Student: The target is a DUF5675 family protein from Prevotellaceae.

Target sequence: MDLELKRIRVRHDTTDGLLQLSNRLICNTAEYTPRCLENGKYEVKIQLDNAQKRVHLLIIRSNGRKAVGEFVAGNGVFKLKSGSIIVGDYVTWGLCIRSERRFNELTEMFVECLKKNEKIFLEIV

Starting binder: MVNLEKYSKKELKEIRKDTKKGIKVMEKALNDPFDKKTKELIKSSIKIFKVFKKLTIAVEKNKPKTVERLKKRIKKLAKESEKLSQ

The two are predicted to dock like this:
Amino acid sequence: MDLELKRIRVRHDTTDGLLQLSNRLICNTAEYTPRCLENGKYEVKIQLDNAQKRVHLLIIRSNGRKAVGEFVAGNGVFKLKSGSIIVGDYVTWGLCIRSERRFNELTEMFVECLKKNEKIFLEIV
Amino acid sequence: MVNLEKYSKKELKEIRKDTKKGIKVMEKALNDPFDKKTKELIKSSIKIFKVFKKLTIAVEKNKPKTVERLKKRIKKLAKESEKLSQ
Repeated sequence: MDLELKRIRVRHDTTDGLLQLSNRLICNTAEYTPRCLENGKYEVKIQLDNAQKRVHLLIIRSNGRKAVGEFVAGNGVFKLKSGSIIVGDYVTWGLCIRSERRFNELTEMFVECLKKNEKIFLEIV
Repeated sequence: MVNLEKYSKKELKEIRKDTKKGIKVMEKALNDPFDKKTKELIKSSIKIFKVFKKLTIAVEKNKPKTVERLKKRIKKLAKESEKLSQ
């Protein structure tokens, strides 16, 4: 699975993007500009946190072993940890809604891909 | 902007609840050590979400004059936010 994050608006504090698979829009994205990941190629892995009953959609640099970011549910970019990417439906500058729904949909897509023993790659452009 | 007219009443209520949650998160963020410009952007974002919450109600209740007025207000607030972000 080869995902592309296309950043379409870059501002001092908010970066809005499109998460795409091939030519299909998956969802909108929002990032806190000072804490954006560098452009480049990454791998996405799923980590289950059974103690917290959470799913983490980790973003790993292609030549690295530790996560440098993650896809998250959220409504605004403020307070985002470094390398976090909000998924959701665009309202305006750095603001999304339906973020938990889009996060769950993305998680299901990634789970189905990994069940087929296929890797998930992300290119940020 | 997301098209609210496509959603059912149940979905609009879920969106409104999510919007309320976002307002609370952003209000708490004002207590963090952001610079003045970022705090003004957070305040602007809170204002936009408050109007957006009202928009979900107007769409649910099928009040087209109110819907149009609230959409225009969000567009104005978004332009003001754009100037703050420079």

The structures and binding effects here, however plausible, are computed rather than measured.

In the first round, binder Gly22, in helix 1, only grazes target Asn75. True or false: G22Y binds less tightly than the starting baseline.

Tutor: False; predicted binding is roughly equal. Tyrosine rests against Asn75, but binder Asp18 loses its hydrogen bonds and binder Ala29 leaves target Lys79. Gains and losses may cancel. The baseline stays.

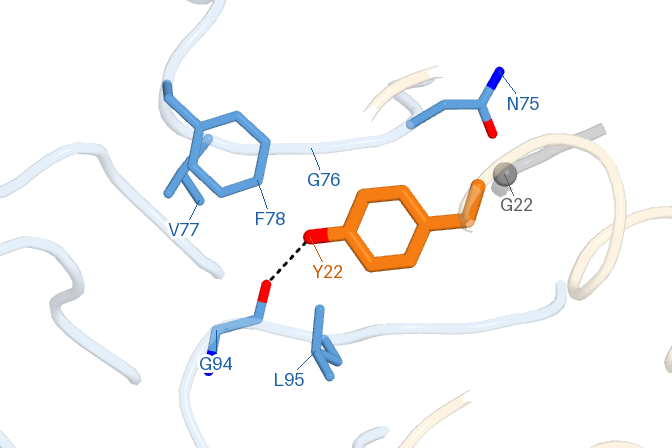
G22Y near target Asn75, Phe78 and Leu95, with the old side chain gray, the new one orange and target residues blue. Only one of the repeated predictions is pictured each time, with dashes for its possible hydrogen bonds; a bond that most other predictions lack is treated as absent in the text.

Student: Binder Asp18, in helix 1, hydrogen-bonds to target Asn75 and the backbone of Arg98. Does D18L lose affinity?

Tutor: Yes, predicted affinity falls sharply, and no reliable bound arrangement emerges. Leucine is similar in size but cannot form those bonds, which probably matters here.

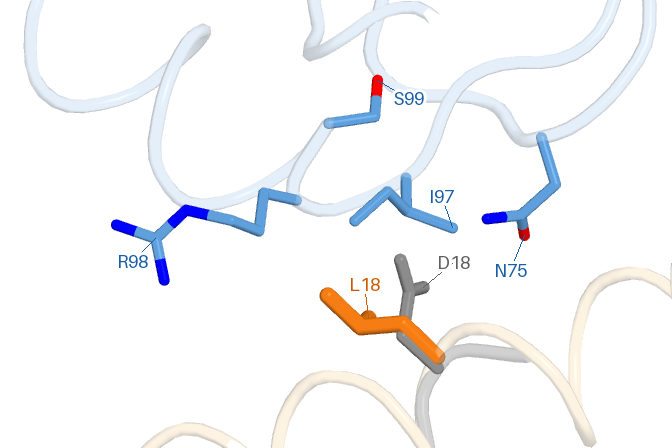
D18L, overlaid on the earlier pose, near target Asn75, Ile97 and Arg98.

Student: Binder Ser81, in helix 3, just brushes target Trp93. S81N: good idea or bad idea?

Tutor: Bad idea; predicted binding drops. Asparagine gains a hydrogen bond to target Arg11, so the contacts don't explain the loss.

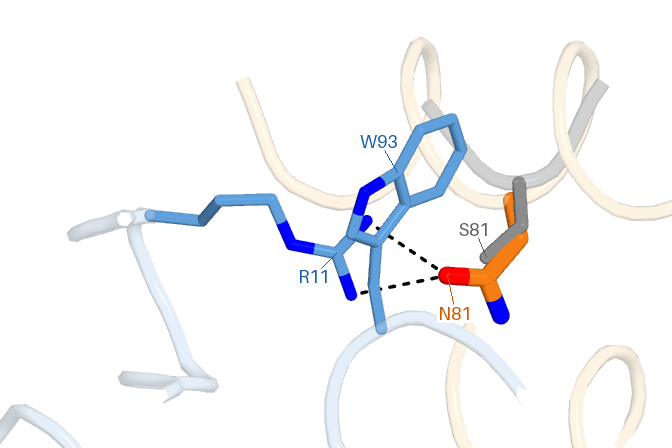
S81N beside target Arg11 and Trp93.

Student: I need a binder at least as good as the baseline. Does D18Q, replacing that same hydrogen-bonding aspartate, clear the bar?

Tutor: No, it is predicted to fall far short, with no convincing placement on the target. Glutamine can hydrogen-bond, but it is longer and neutral, so polarity alone seems insufficient.

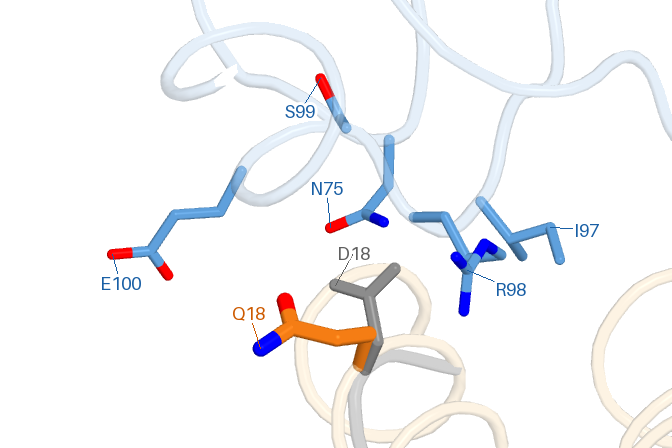
D18Q, overlaid on the earlier pose, near target Asn75, Arg98 and Glu100.

Student: Binder Leu41, in helix 2, lies against target Asp13. Suppose L41K were introduced. What would happen?

Tutor: Binding would probably weaken. Lysine forms a salt bridge with Asp13, but binder Met26 shifts from target Leu95 to Phe78, and contacts with target Lys79 and His12 disappear. The charge pair may not repay the disturbed packing.

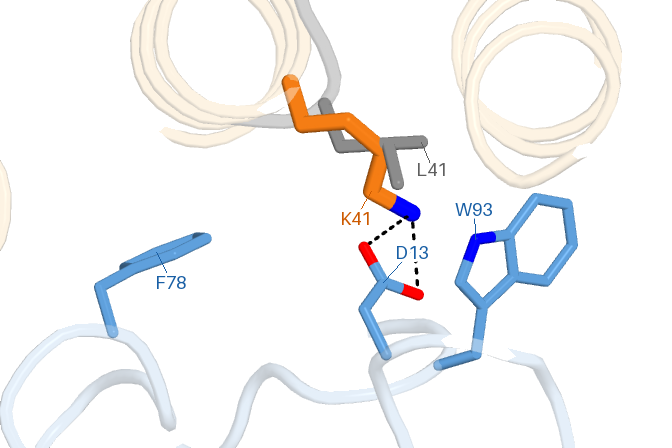
L41K among target Asp13, Phe78 and Trp93.

Student: Binder Thr19, in helix 1, makes only glancing contact with target Ile97. Does T19A cost us anything?

Tutor: No, it gains predicted binding and becomes the baseline. Alanine is just as marginal against Ile97, while binder Ala78 picks up target Thr92 and binder Met26 leaves Leu95. Alanine favors helices more than threonine does, which may steady helix 1.

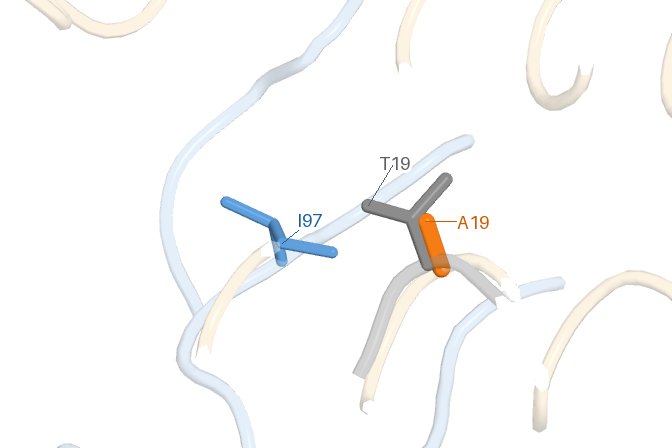
T19A next to target Ile97.

Student: Binder Ile48, in helix 2, nestles against target Thr92 and Leu95. True or false: I48N binds less tightly than the baseline.

Tutor: True, far less tightly by prediction, and its position on the target becomes uncertain. A polar amide is probably a poor substitute for isoleucine's hydrocarbon on this largely nonpolar strand surface.

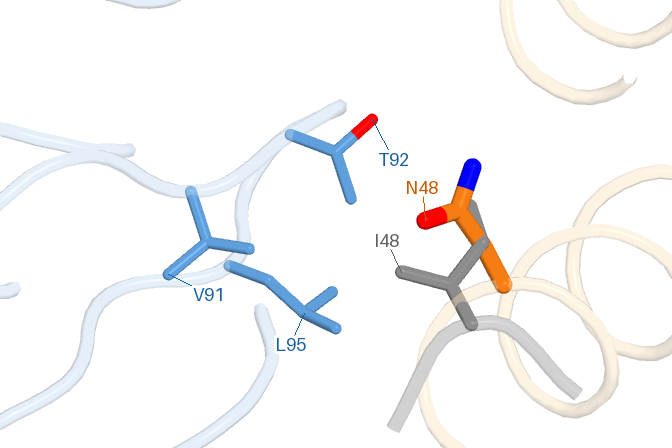
I48N near target Val91, Thr92 and Leu95.

Student: Binder Asp18 now touches target Ile97 besides bonding to Asn75 and Arg98. Does D18T lose affinity?

Tutor: Yes, the predicted loss is large, again without a dependable bound structure. With leucine, glutamine and threonine all faring badly, the site seems to need aspartate's short, negatively charged side chain.

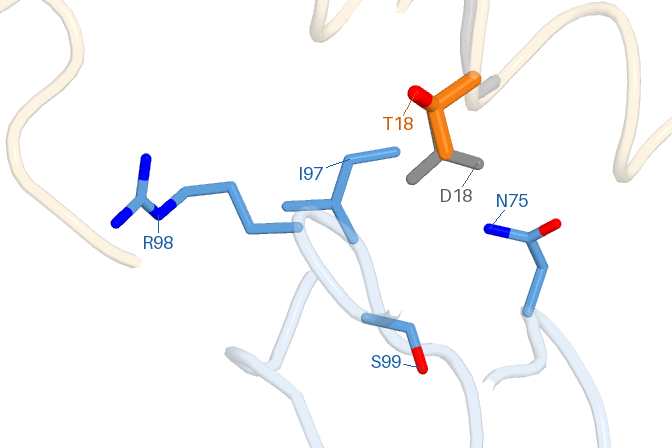
D18T, overlaid on the earlier pose, near target Asn75, Ile97 and Arg98.

Student: In the binder's loops, Val2 contacts target Asp89 and Ile97 and makes a backbone hydrogen bond with Tyr90, while Asp32 forms a salt bridge with target Lys79. V2I/D32F: good idea or bad?

Tutor: Good idea; predicted affinity rises, and both mutations enter the baseline. Ile2 keeps valine's contacts, and Phe32 has no consistent partner at this stage. Binder Ile15 leaves Ile97, and Asp18 loses its bond to Asn75. Isoleucine might fill its site better, but the contacts show no clear cause, and neither mutation can be credited alone.

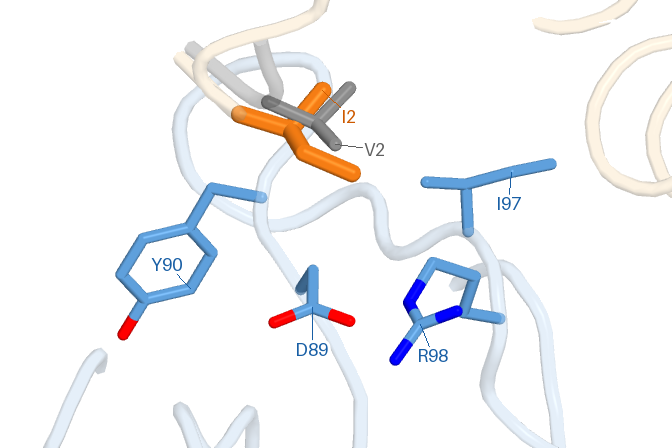
V2I beside target Asp89, Tyr90, Ile97 and Arg98.

Student: Binder Ser45, in helix 2, sits against target Leu95. Does S45D at least match the baseline?

Tutor: No, the prediction falls short. Aspartate still touches Leu95, but pressing a charge against a hydrophobic side chain likely costs it water without supplying a partner.

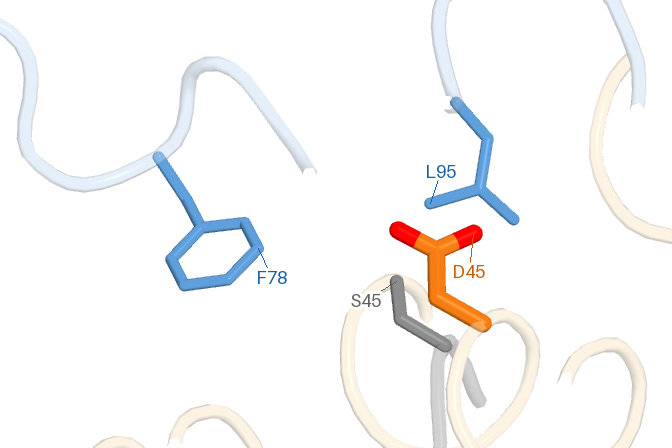
S45D near target Phe78 and Leu95.

Student: Binder Ala78, in helix 3, contacts target Thr92. What would A78E do to binding?

Tutor: It is expected to weaken. Glutamate keeps the contact and hydrogen-bonds to Thr92, and helix 2 gains contacts with target His12 and Asp13. However, binder Glu82 loses its salt bridge with target Arg11. The larger side chain may nudge helix 3 out of place.

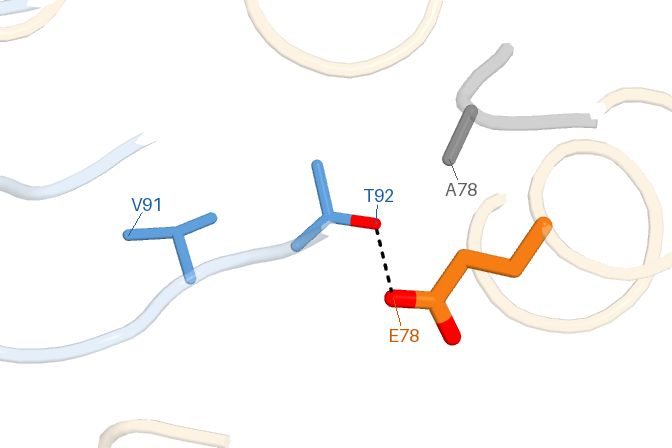
A78E beside target Val91 and Thr92.

Student: In binder helix 1, Glu14 forms a salt bridge with target Arg101, and Met26 leans on target Phe78. Does E14Y/M26W cost us anything?

Tutor: Yes, predicted binding is reduced. Tyr14 lies against Arg101, while binder Glu11 gains salt bridges to Arg98 and Arg101. Trp26 bonds to the target's Asn75 backbone and reaches Gly76, Phe78 and Leu95. Yet binder Met1 and Phe49 lose target Val91, and Phe34 loses Lys79. The added bulk may shift the binder, though either mutation could be responsible.

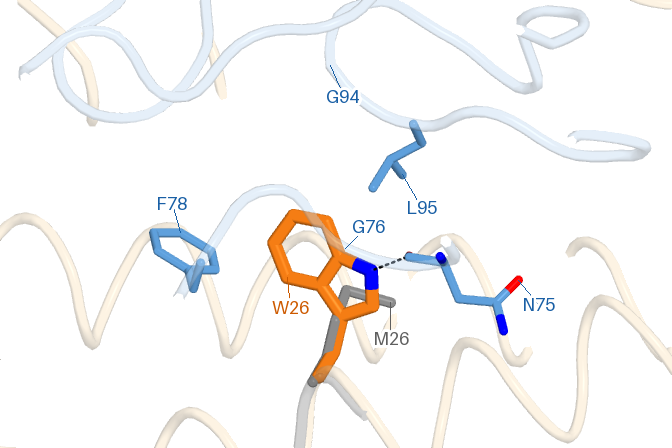
M26W near target Asn75, Gly76, Phe78 and Leu95, with the old binder overlaid on the new pose.

Student: Take binder Met26 alone, still against target Phe78. True or false: M26H binds less tightly than the baseline.

Tutor: False; it is predicted to bind more tightly and becomes the baseline. Histidine keeps the Phe78 contact and binder Phe34 joins it. Binder Asp18 regains target Asn75 and Leu41 meets Asp13, although Phe49 leaves Ile97. A compact ring may suit Phe78 while letting its neighbors settle.

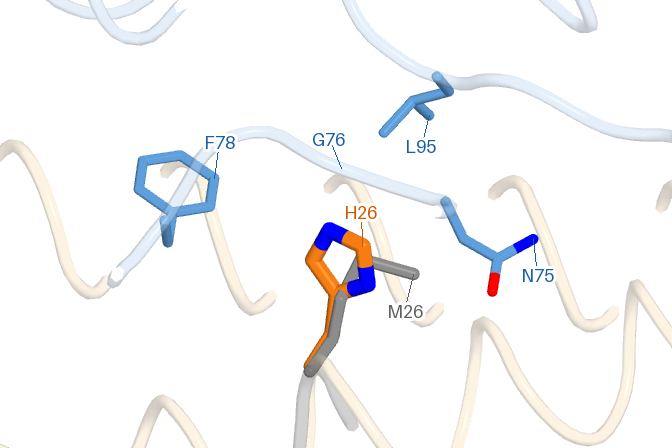
M26H near target Asn75, Phe78 and Leu95, with the old binder overlaid on the new pose.

Student: Binder Ile2 touches target Asp89, Ile97 and Arg98 and bonds to the Tyr90 backbone. Binder Phe52, in helix 2, covers target Val91 and Ile97. Does I2F/F52Y lose affinity?

Tutor: Yes, a great deal, according to the prediction. Tyr52 keeps phenylalanine's contacts, but Phe2 merely skims Val91, giving up its packing and backbone bond. Binder Tyr7 also loses a hydrogen bond to Arg98, and Phe49 leaves Asn75. That suggests a ring fits poorly at position 2, although the new hydroxyl at 52 could contribute.

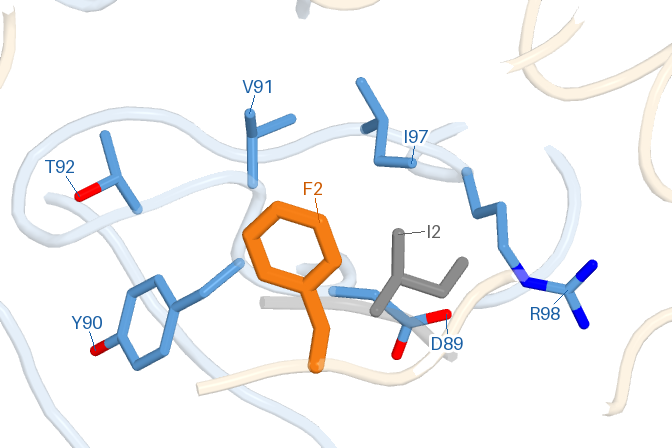
I2F near target Asp89, Tyr90, Val91 and Ile97.

Student: Binder Gly22 still only grazes target Asn75. G22A: good idea or bad?

Tutor: Bad idea; modelled binding drops. Alanine hardly reaches Asn75 either. New contacts appear with target Asn75, Phe78 and His12, but binder Ile2 leaves Ile97, Asp18 loses its Asn75 bond and Phe34 leaves Lys79. Tyrosine was tolerated on the earlier baseline, so simple crowding is no explanation, and the cause is unclear.

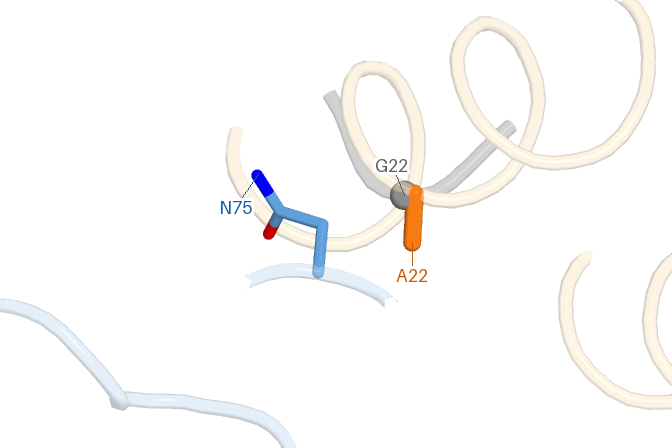
G22A next to target Asn75.

Student: Binder Ser81 now has no lasting contact with the target. I need to match the baseline. Does S81R manage it?

Tutor: Yes, it is predicted to surpass it, and is carried forward. Arginine forms a salt bridge with target Asp13, bonds to the Trp93 backbone and lies along Leu95. Binder Ser85 also gains hydrogen bonds to target Arg9 and the His12 backbone. Length and positive charge probably let arginine reach partners that asparagine could not.

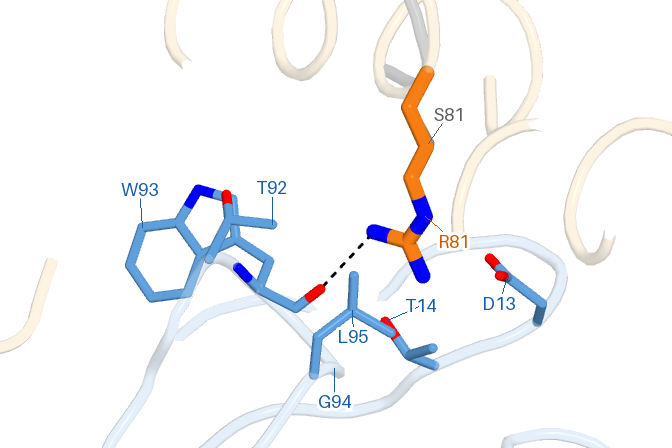
S81R among target Asp13, Trp93 and Leu95.

Student: Binder Ala78 is now only lightly in touch with target Thr92. Suppose we introduce A78H?

Tutor: Binding would probably weaken greatly. Histidine presses against Thr92, as does binder Arg81, but Arg81 loses its Asp13 salt bridge, binder Ile48 loses Thr92 and Ile2 loses Arg98. As with glutamate, a larger residue here seems to displace more useful interactions.

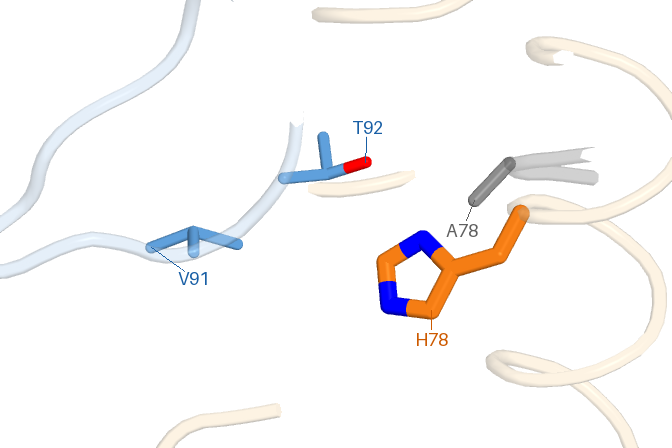
A78H beside target Val91 and Thr92.

Student: In binder helix 2, Leu41 contacts target Asp13, and Phe49 contacts target Asn75 and Leu95. Does L41Y/F49M cost us anything?

Tutor: Yes, some predicted binding is lost. Tyr41 spreads across Asp13, Thr14 and Phe78, while Met49 keeps Leu95 and trades Asn75 for Val91. Binder Arg81 loses its salt bridge, Lys37 leaves His12 and Ile2 leaves Arg98. Tyrosine may crowd Arg81 away from Asp13, but the mutations' effects can't be separated.

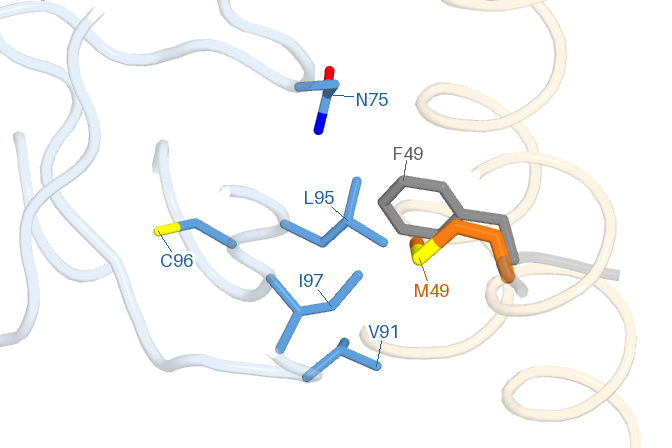
F49M near target Asn75, Val91, Leu95 and Ile97.

Student: Which design is best overall?

Tutor: The one carrying V2I/T19A/M26H/D32F/S81R. It is predicted to bind far better than the start, with a confidently modelled interface.

Final binder: MINLEKYSKKELKEIRKDAKKGIKVHEKALNFPFDKKTKELIKSSIKIFKVFKKLTIAVEKNKPKTVERLKKRIKKLAKEREKLSQ

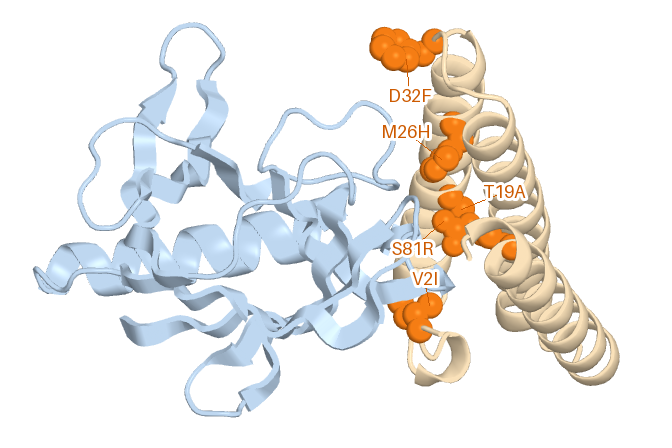
The final complex, with the target pale blue, the binder pale orange and side chains that differ from the start as orange spheres.

Student: What does this target want from a binder?

Tutor: The predictions favor nonpolar cover over the target's Val91, Thr92, Leu95 and Ile97, supplied by binder Ile48, Phe49 and Phe52, with small, uncharged Ser45 alongside. Ile2 adds branched packing and a backbone bond to Tyr90. Around target Phe78 and Lys79, they favor the binder's compact His26 ring with Phe34, Thr38 and Ile42, and in the final model Phe32 also reaches Lys79.

The favored polar anchors are binder Asp18, facing target Asn75 and the Arg98 backbone, and long, positive Arg81, reaching Asp13 and the Trp93 backbone. Binder Glu82 and Ser85 support that end by engaging target Arg9 and Arg11. Alanine is favored at binder positions 19 and 78, and leucine at 41.

The predictions argue against replacing Asp18, putting an amide at 48 or a negative charge at 45, enlarging Ala78 and, less certainly, placing a ring at 2. An extra hydrogen bond or salt bridge often accompanies weaker predicted binding here, so they favor new contacts that leave the main anchors in place.